Q: The target is RNA polymerase subunit sigma-70 from an unclassified Streptomyces, possibly just one domain of it: MATGDDDGLLAVLDPDVMARSGAAVTTGAAAVARGASSYAHLAAAARPALVDGATGLVVLVDGRVERALAFTFVGGGRIALIDVTSDPGRLSQLNVTLPWFRN

The starting design is a 63-residue minibinder: MKMSEEDIEFLFKILVRAIKRAKEKGEKEVMTALFFLLFLLLKASNSEEIREKIREAMKEVYQ

Backbone model:
Amino acid sequence: MATGDDDGLLAVLDPDVMARSGAAVTTGAAAVARGASSYAHLAAAARPALVDGATGLVVLVDGRVERALAFTFVGGGRIALIDVTSDPGRLSQLNVTLPWFRN
Amino acid sequence: MKMSEEDIEFLFKILVRAIKRAKEKGEKEVMTALFFLLFLLLKASNSEEIREKIREAMKEVYQ
């Protein structure tokens, strides 16, 4: 049941897109789209953000960043790399800005 | 942290407005990040009515 719902997301992912979380790596647009679906329970807490200056998303729980996704784009605006940070120590070192609400 | 379908619909409407503003400004990276979040909301919703609204918004942004 991946057809239809995934078509739009595949359009914004590079065919060889990579998602990194610690040492774990997922490669390929279909695999990355499936992995993104596993975060659905976090969707309501997720916000667009700048993560160390890169466009991405953060998950907020009680005003704290609990997870960060930093996107790297290739020409044409497709996502080529997603850096996922969930380790509390590393999260505390990220510079997170939430520009979505400033406009 | 509990989110109702009403909360999902509220956030969906905010995201659509934000995407339109980003499109007007030519901010493609922001649009893509917001589009990704729309996809997550689609997968999070158990309401077929809300899911259809989200699907239509996703098609409109990138058609």

Where do they meet?

A: Every structure and binding outcome here comes from computation rather than measurement. The binder's second helix lies against a largely hydrophobic surface that includes target L9, V12, P48, L57, F71, F73 and I79. Binder F36 and L37 reach across this patch, and the target's acidic D5 lies at its edge.

Q: Would the T32V candidate bind better or worse than the start?

A: Better, by prediction, so it becomes the template, the best design so far, on which further substitutions are made. On helix 2, valine touches target V12, F73 and I79, as threonine does. Replacing a hydroxyl with a methyl probably suits these nonpolar neighbours. Binder K28 and Y62 also gain hydrogen bonds to the target backbone.

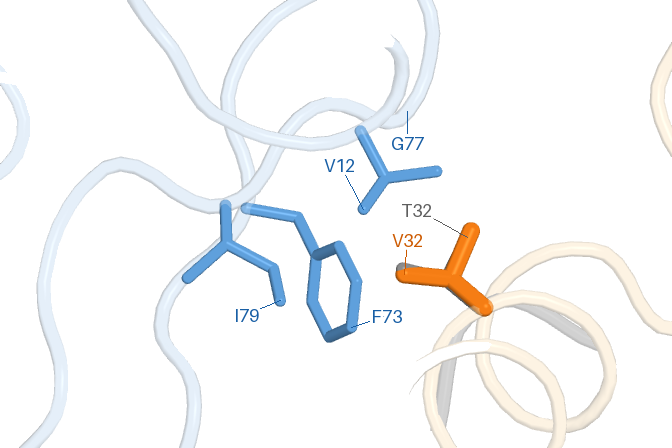
T32V beside target V12, F73 and I79, with the old side chain gray, the new one orange and target residues blue. Each close-up shows one of several predicted models, with close polar atoms joined by dashes; the discussion ignores those that don't recur across predictions.

Q: Does A33E+A44E make a weaker binder?

A: Yes, a far weaker one is predicted, and the template stays. These helix 2 alanines rest against target F71 and A40, respectively. The candidate has no reliable placement on the target. Larger, charged side chains may fit poorly there, but neither substitution is isolated.

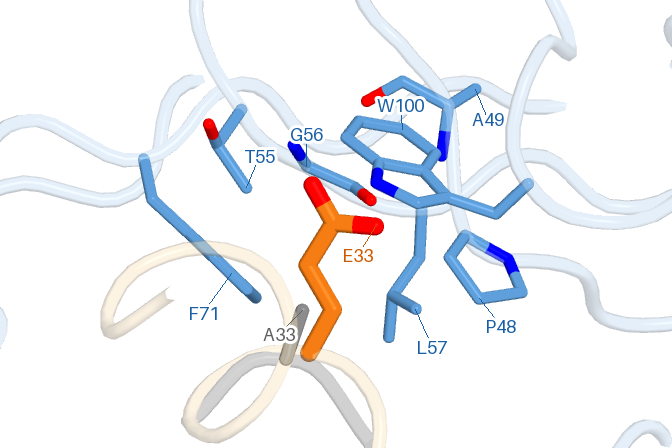
A33E overlaid on the template's pose, near target T55, L57 and F71.

Q: What's the binding verdict on A18M?

A: No real change is predicted, so it is not kept. This helix 1 alanine has no lasting target contact, while methionine reaches target W100 and F101. Binder E27 gains a hydrogen bond to target W100, but binder L11 and K28 lose contacts, perhaps cancelling the gains.

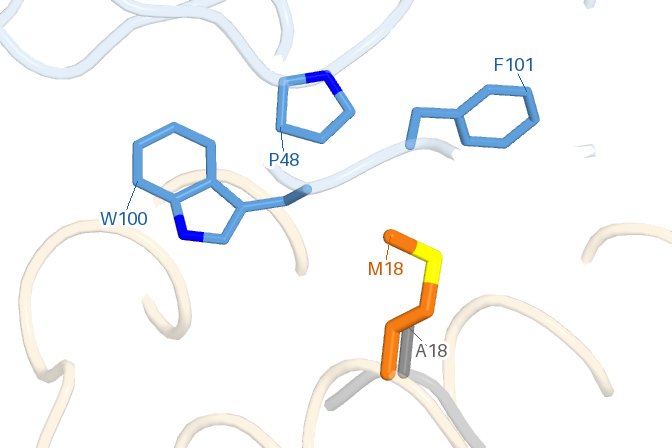
A18M with target P48, W100 and F101.

Q: Would R51K compromise the binder's hold?

A: Unlikely; the predicted hold stays about the same, and arginine remains. Its salt bridge from helix 3 to target D5 gives way to a glancing contact from lysine, and binder Y62 loses its hydrogen bond. That bridge seems dispensable, at least while the positive charge is retained.

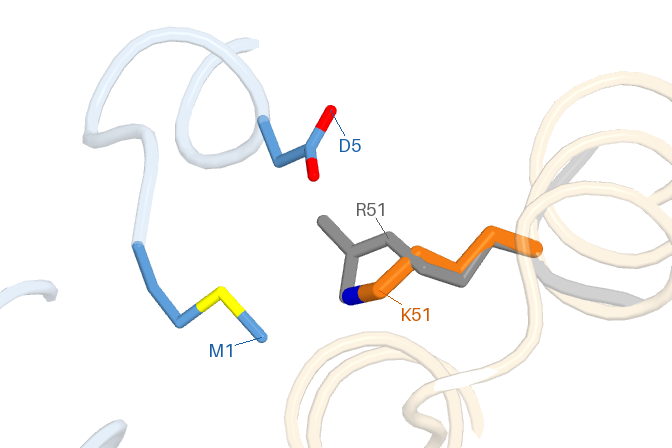
R51K with target M1 and D5.

Q: How does A33K+R51A+Y62A affect the thermodynamic favourability of binding?

A: It goes down sharply in the prediction, so the template stands. The original residues supply packing against target F71, the salt bridge to target D5, and contacts with target A11 and V12, respectively. No dependable bound arrangement emerges, and the loss cannot be apportioned.

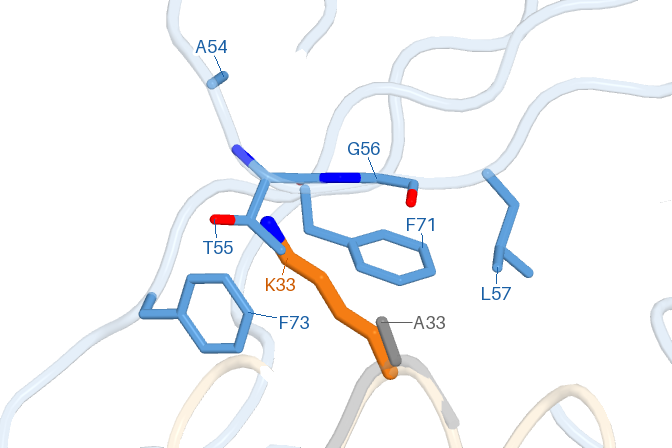
A33K overlaid on the template's pose, near target L57, F71 and F73.

Q: Would K43V+A44D+R51E count as affinity-maturing?

A: No, it greatly erodes predicted affinity and is dropped. In the template, binder K43 and R51 pair with target D6 and D5, while binder A44 touches target A40. The candidate's placement is uncertain. Removing positive charges and adding negative ones near an acidic edge plausibly causes repulsion.

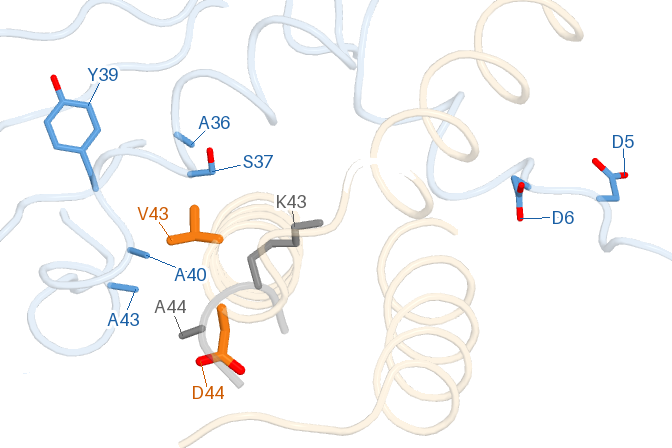
K43V+A44D with target D5, D6, S37 and A40.

Q: Would V32A+L34W+L40Q bind better or worse than the template?

A: Far worse, as modelled, so none of these helix 2 substitutions is kept. Alanine at 32 retains target I79 but loses V12 and F73. Tryptophan at 34 keeps target P48 and adds W100. Glutamine at 40 touches target A36, where leucine meets Y39 and A40. Binder K28 and E29 also lose hydrogen bonds. Reduced hydrophobic packing may outweigh anything the tryptophan adds.

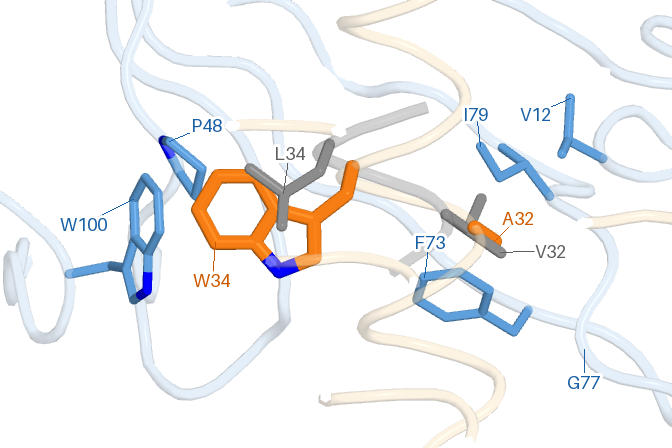
V32A+L34W with target V12, P48, F73, I79 and W100.

Q: Does F39Y weaken binding?

A: It is predicted to be roughly equivalent, and the template is unchanged. On helix 2, phenylalanine lies against target D6 and L9. Tyrosine keeps both, reaches target A33 and S37, and hydrogen-bonds to target D6 and the A33 backbone. Those bonds may only repay the cost of taking the hydroxyl out of water.

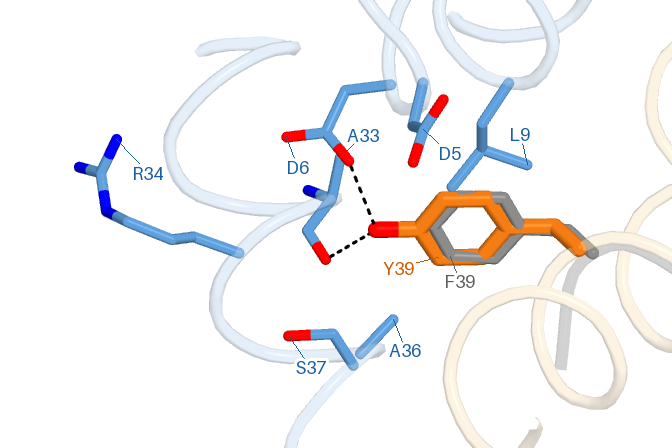
F39Y with target D6, L9, A33 and S37.

Q: What's the verdict on R51F?

A: Unfavourable: weaker predicted binding, so arginine stays. The salt bridge to target D5 disappears, and the ring only grazes target G4. Elsewhere, binder K28 and F35 lose contacts while F36, L37 and F39 gain some. Since lysine is tolerated, positive charge here may matter more than a particular bridge.

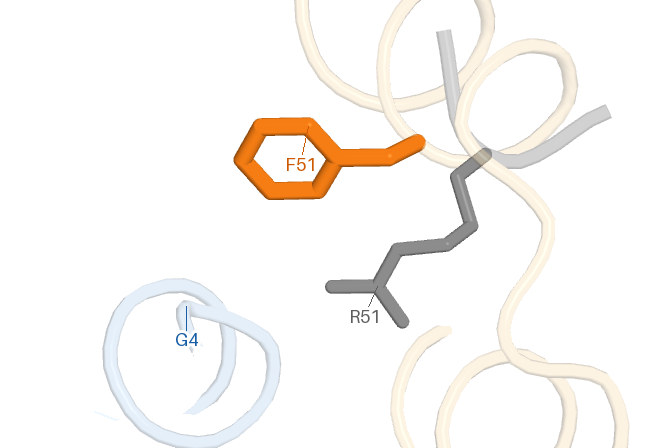
R51F near target G4, with the earlier binder overlaid on the new pose.

Q: Would R21E+L34I loosen the hold?

A: Unlikely; the hold is expected to tighten, and this becomes the template. Neither arginine nor glutamate at 21, on helix 1, contacts the target consistently, and isoleucine at 34 only brushes target P48, where leucine rests against it. Binder F35 gains target A11, while binder K28 and Y62 lose hydrogen bonds. These contacts do not explain the improvement.

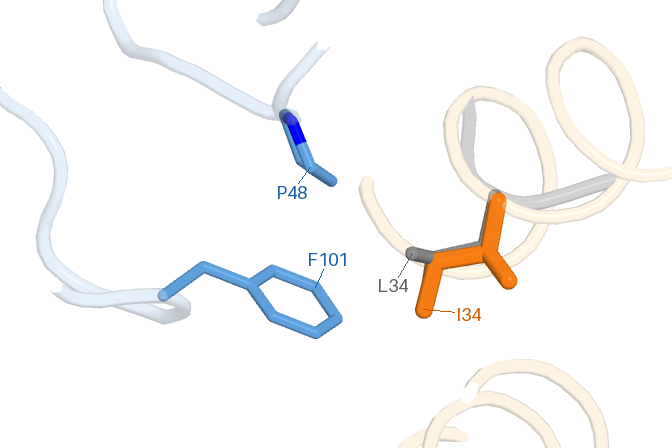
L34I with target P48 and F101.

Q: What does M3F+E29R+V30M do to the favourability of binding?

A: Computed favourability goes up, and all three are carried forward. Phenylalanine in the binder's opening loop adds target A45 to methionine's contact with target A44. On helix 2, arginine at 29 stays against target T55 and F73 but lacks glutamate's hydrogen bond to T55. Methionine at 30 keeps valine's contact with target W100 and adds L50 and T55. Binder M1, L11 and L15 gain contacts, while F35 and F39 lose some. Broader nonpolar coverage may help, though no single substitution can take the credit.

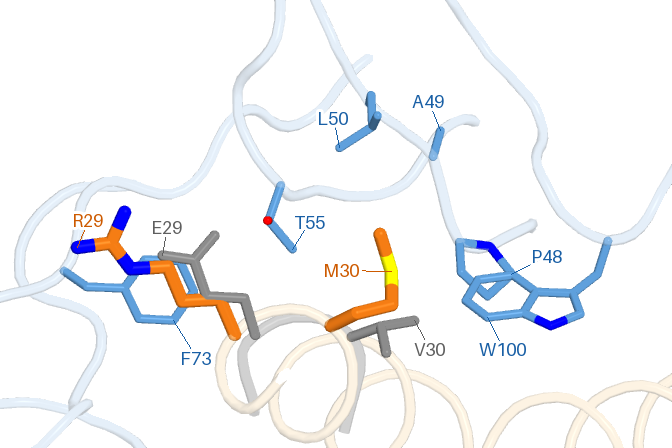
E29R+V30M with target L50, T55, F73 and W100.

Q: Is A33E+L37Y+K43D an affinity-maturing change?

A: No, predicted affinity falls steeply, and the template stays. There, binder A33 touches target F71, binder L37 nestles among target A43, A46, R47, P48 and L57, and binder K43 pairs with target D6. The candidate finds no trustworthy pose. Crowding, buried charge and repulsion could each contribute.

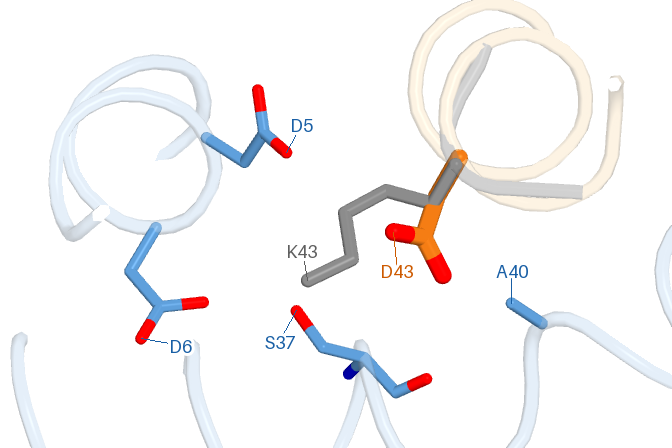
K43D overlaid on the template's pose, near target D5, D6 and S37.

Q: Would L11H+F36W bind better or worse?

A: Worse, by prediction, so it is set aside. On helix 1, histidine keeps leucine's contact with target A44 and hydrogen-bonds to its backbone, but loses target R47. Tryptophan at 36 retains all of phenylalanine's partners and adds target L69, while contacts shift at binder L37, F39 and L40. The larger ring may disturb its neighbours, or histidine may suit its site less well.

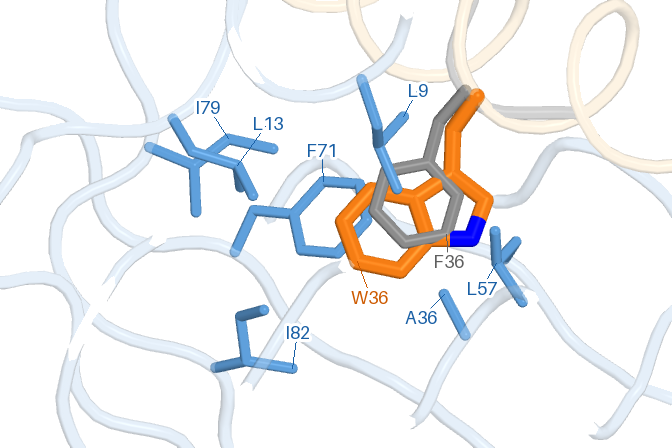
F36W with target L9, L57, F71, I79 and I82.

Q: Does I34V+F36I make a weaker binder?

A: Not weaker, just about equivalent in the prediction, and it is not adopted. Valine at 34 still meets target P48. Isoleucine at 36 keeps target L9 and F71 and gains V12, but loses target A36, L57, I79 and I82. Binder A33, L40 and A44 lose contacts too. The contacts leave it unclear why this costs so little.

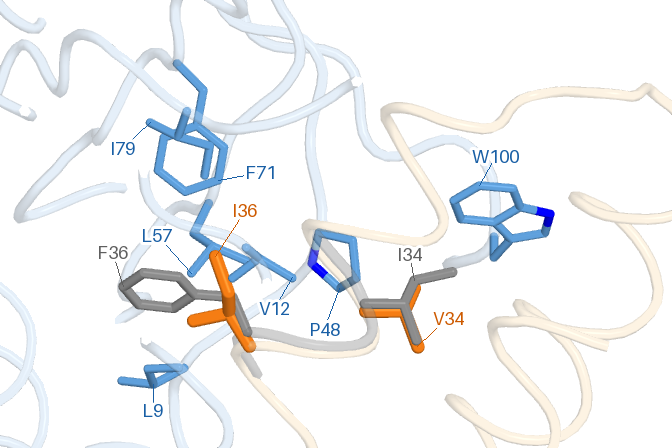
I34V+F36I with target L9, V12, P48 and F71.

Q: What's the binding verdict on R29K?

A: Indifferent: no real change is computed, and arginine remains. Both side chains lie against target T55 and F73, suggesting that either long stem can supply this packing.

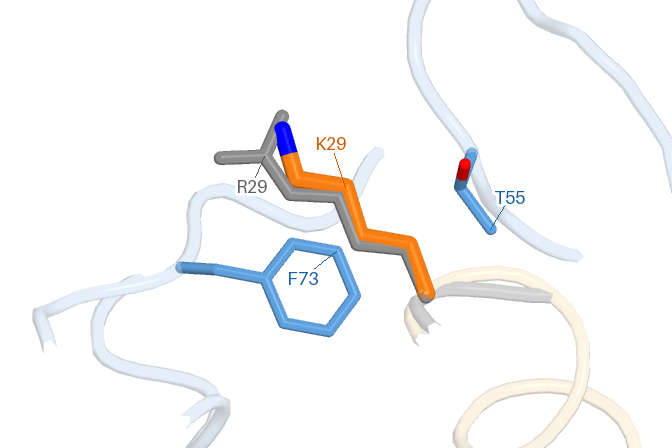
R29K with target T55 and F73.

Q: Would F39W compromise the hold?

A: Unlikely; the modelled hold tightens, making this the template. Tryptophan keeps phenylalanine's contact with target L9, gives up D6, and adds target G8, A36 and S37. Binder L11 gains target F101, while binder L40 loses target A36. Tyrosine also extends the contacts, on an earlier template, without benefit, so the broader ring surface may be what helps.

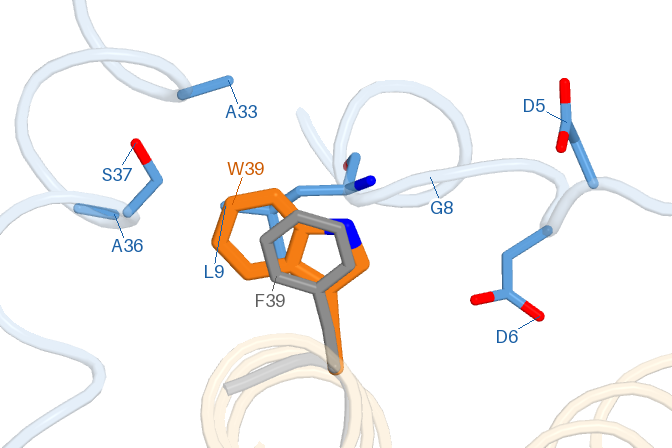
F39W with target G8, L9, A36 and S37.

Q: Which design comes out best overall?

A: The one carrying M3F+R21E+E29R+V30M+T32V+L34I+F39W: MKFSEEDIEFLFKILVRAIKEAKEKGEKRMMVAIFFLLWLLLKASNSEEIREKIREAMKEVYQ

It is predicted to bind far better than the start, with a confidently modelled interface. In this complex, binder E21 also hydrogen-bonds to target W100.

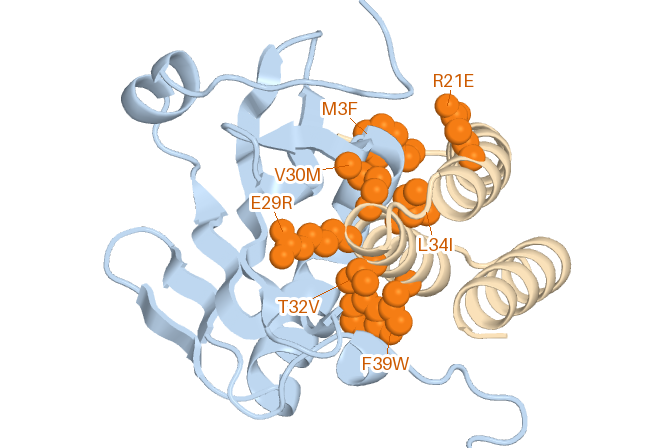
The final complex, with the target pale blue, the binder pale orange and side chains that differ from the start as orange spheres.

Q: What does this target want from a binder?

A: The predictions favour a hydrophobic face on helix 2, with binder F36 and L37 at its centre, although isoleucine at 36 is tolerated alongside I34V. The clearest gains come from valine at 32, against target V12, F73 and I79, and tryptophan at 39, against target G8, L9, A36 and S37. Binder F3, E21, R29, M30 and I34 have support only in combinations. Arginine or lysine serves at 29, and also at 51, where positive charge appears to suit the acidic edge.

The predictions disfavour phenylalanine at 51 and the L11H+F36W pair. The largest losses come from combinations that put charge in place of binder A33 or A44, some also removing positive charge near target D5 and D6, and from one that cuts back nonpolar side chains at 32 and 40. They point toward keeping 33 and 44 small, the centre nonpolar, and 43 and 51 positive.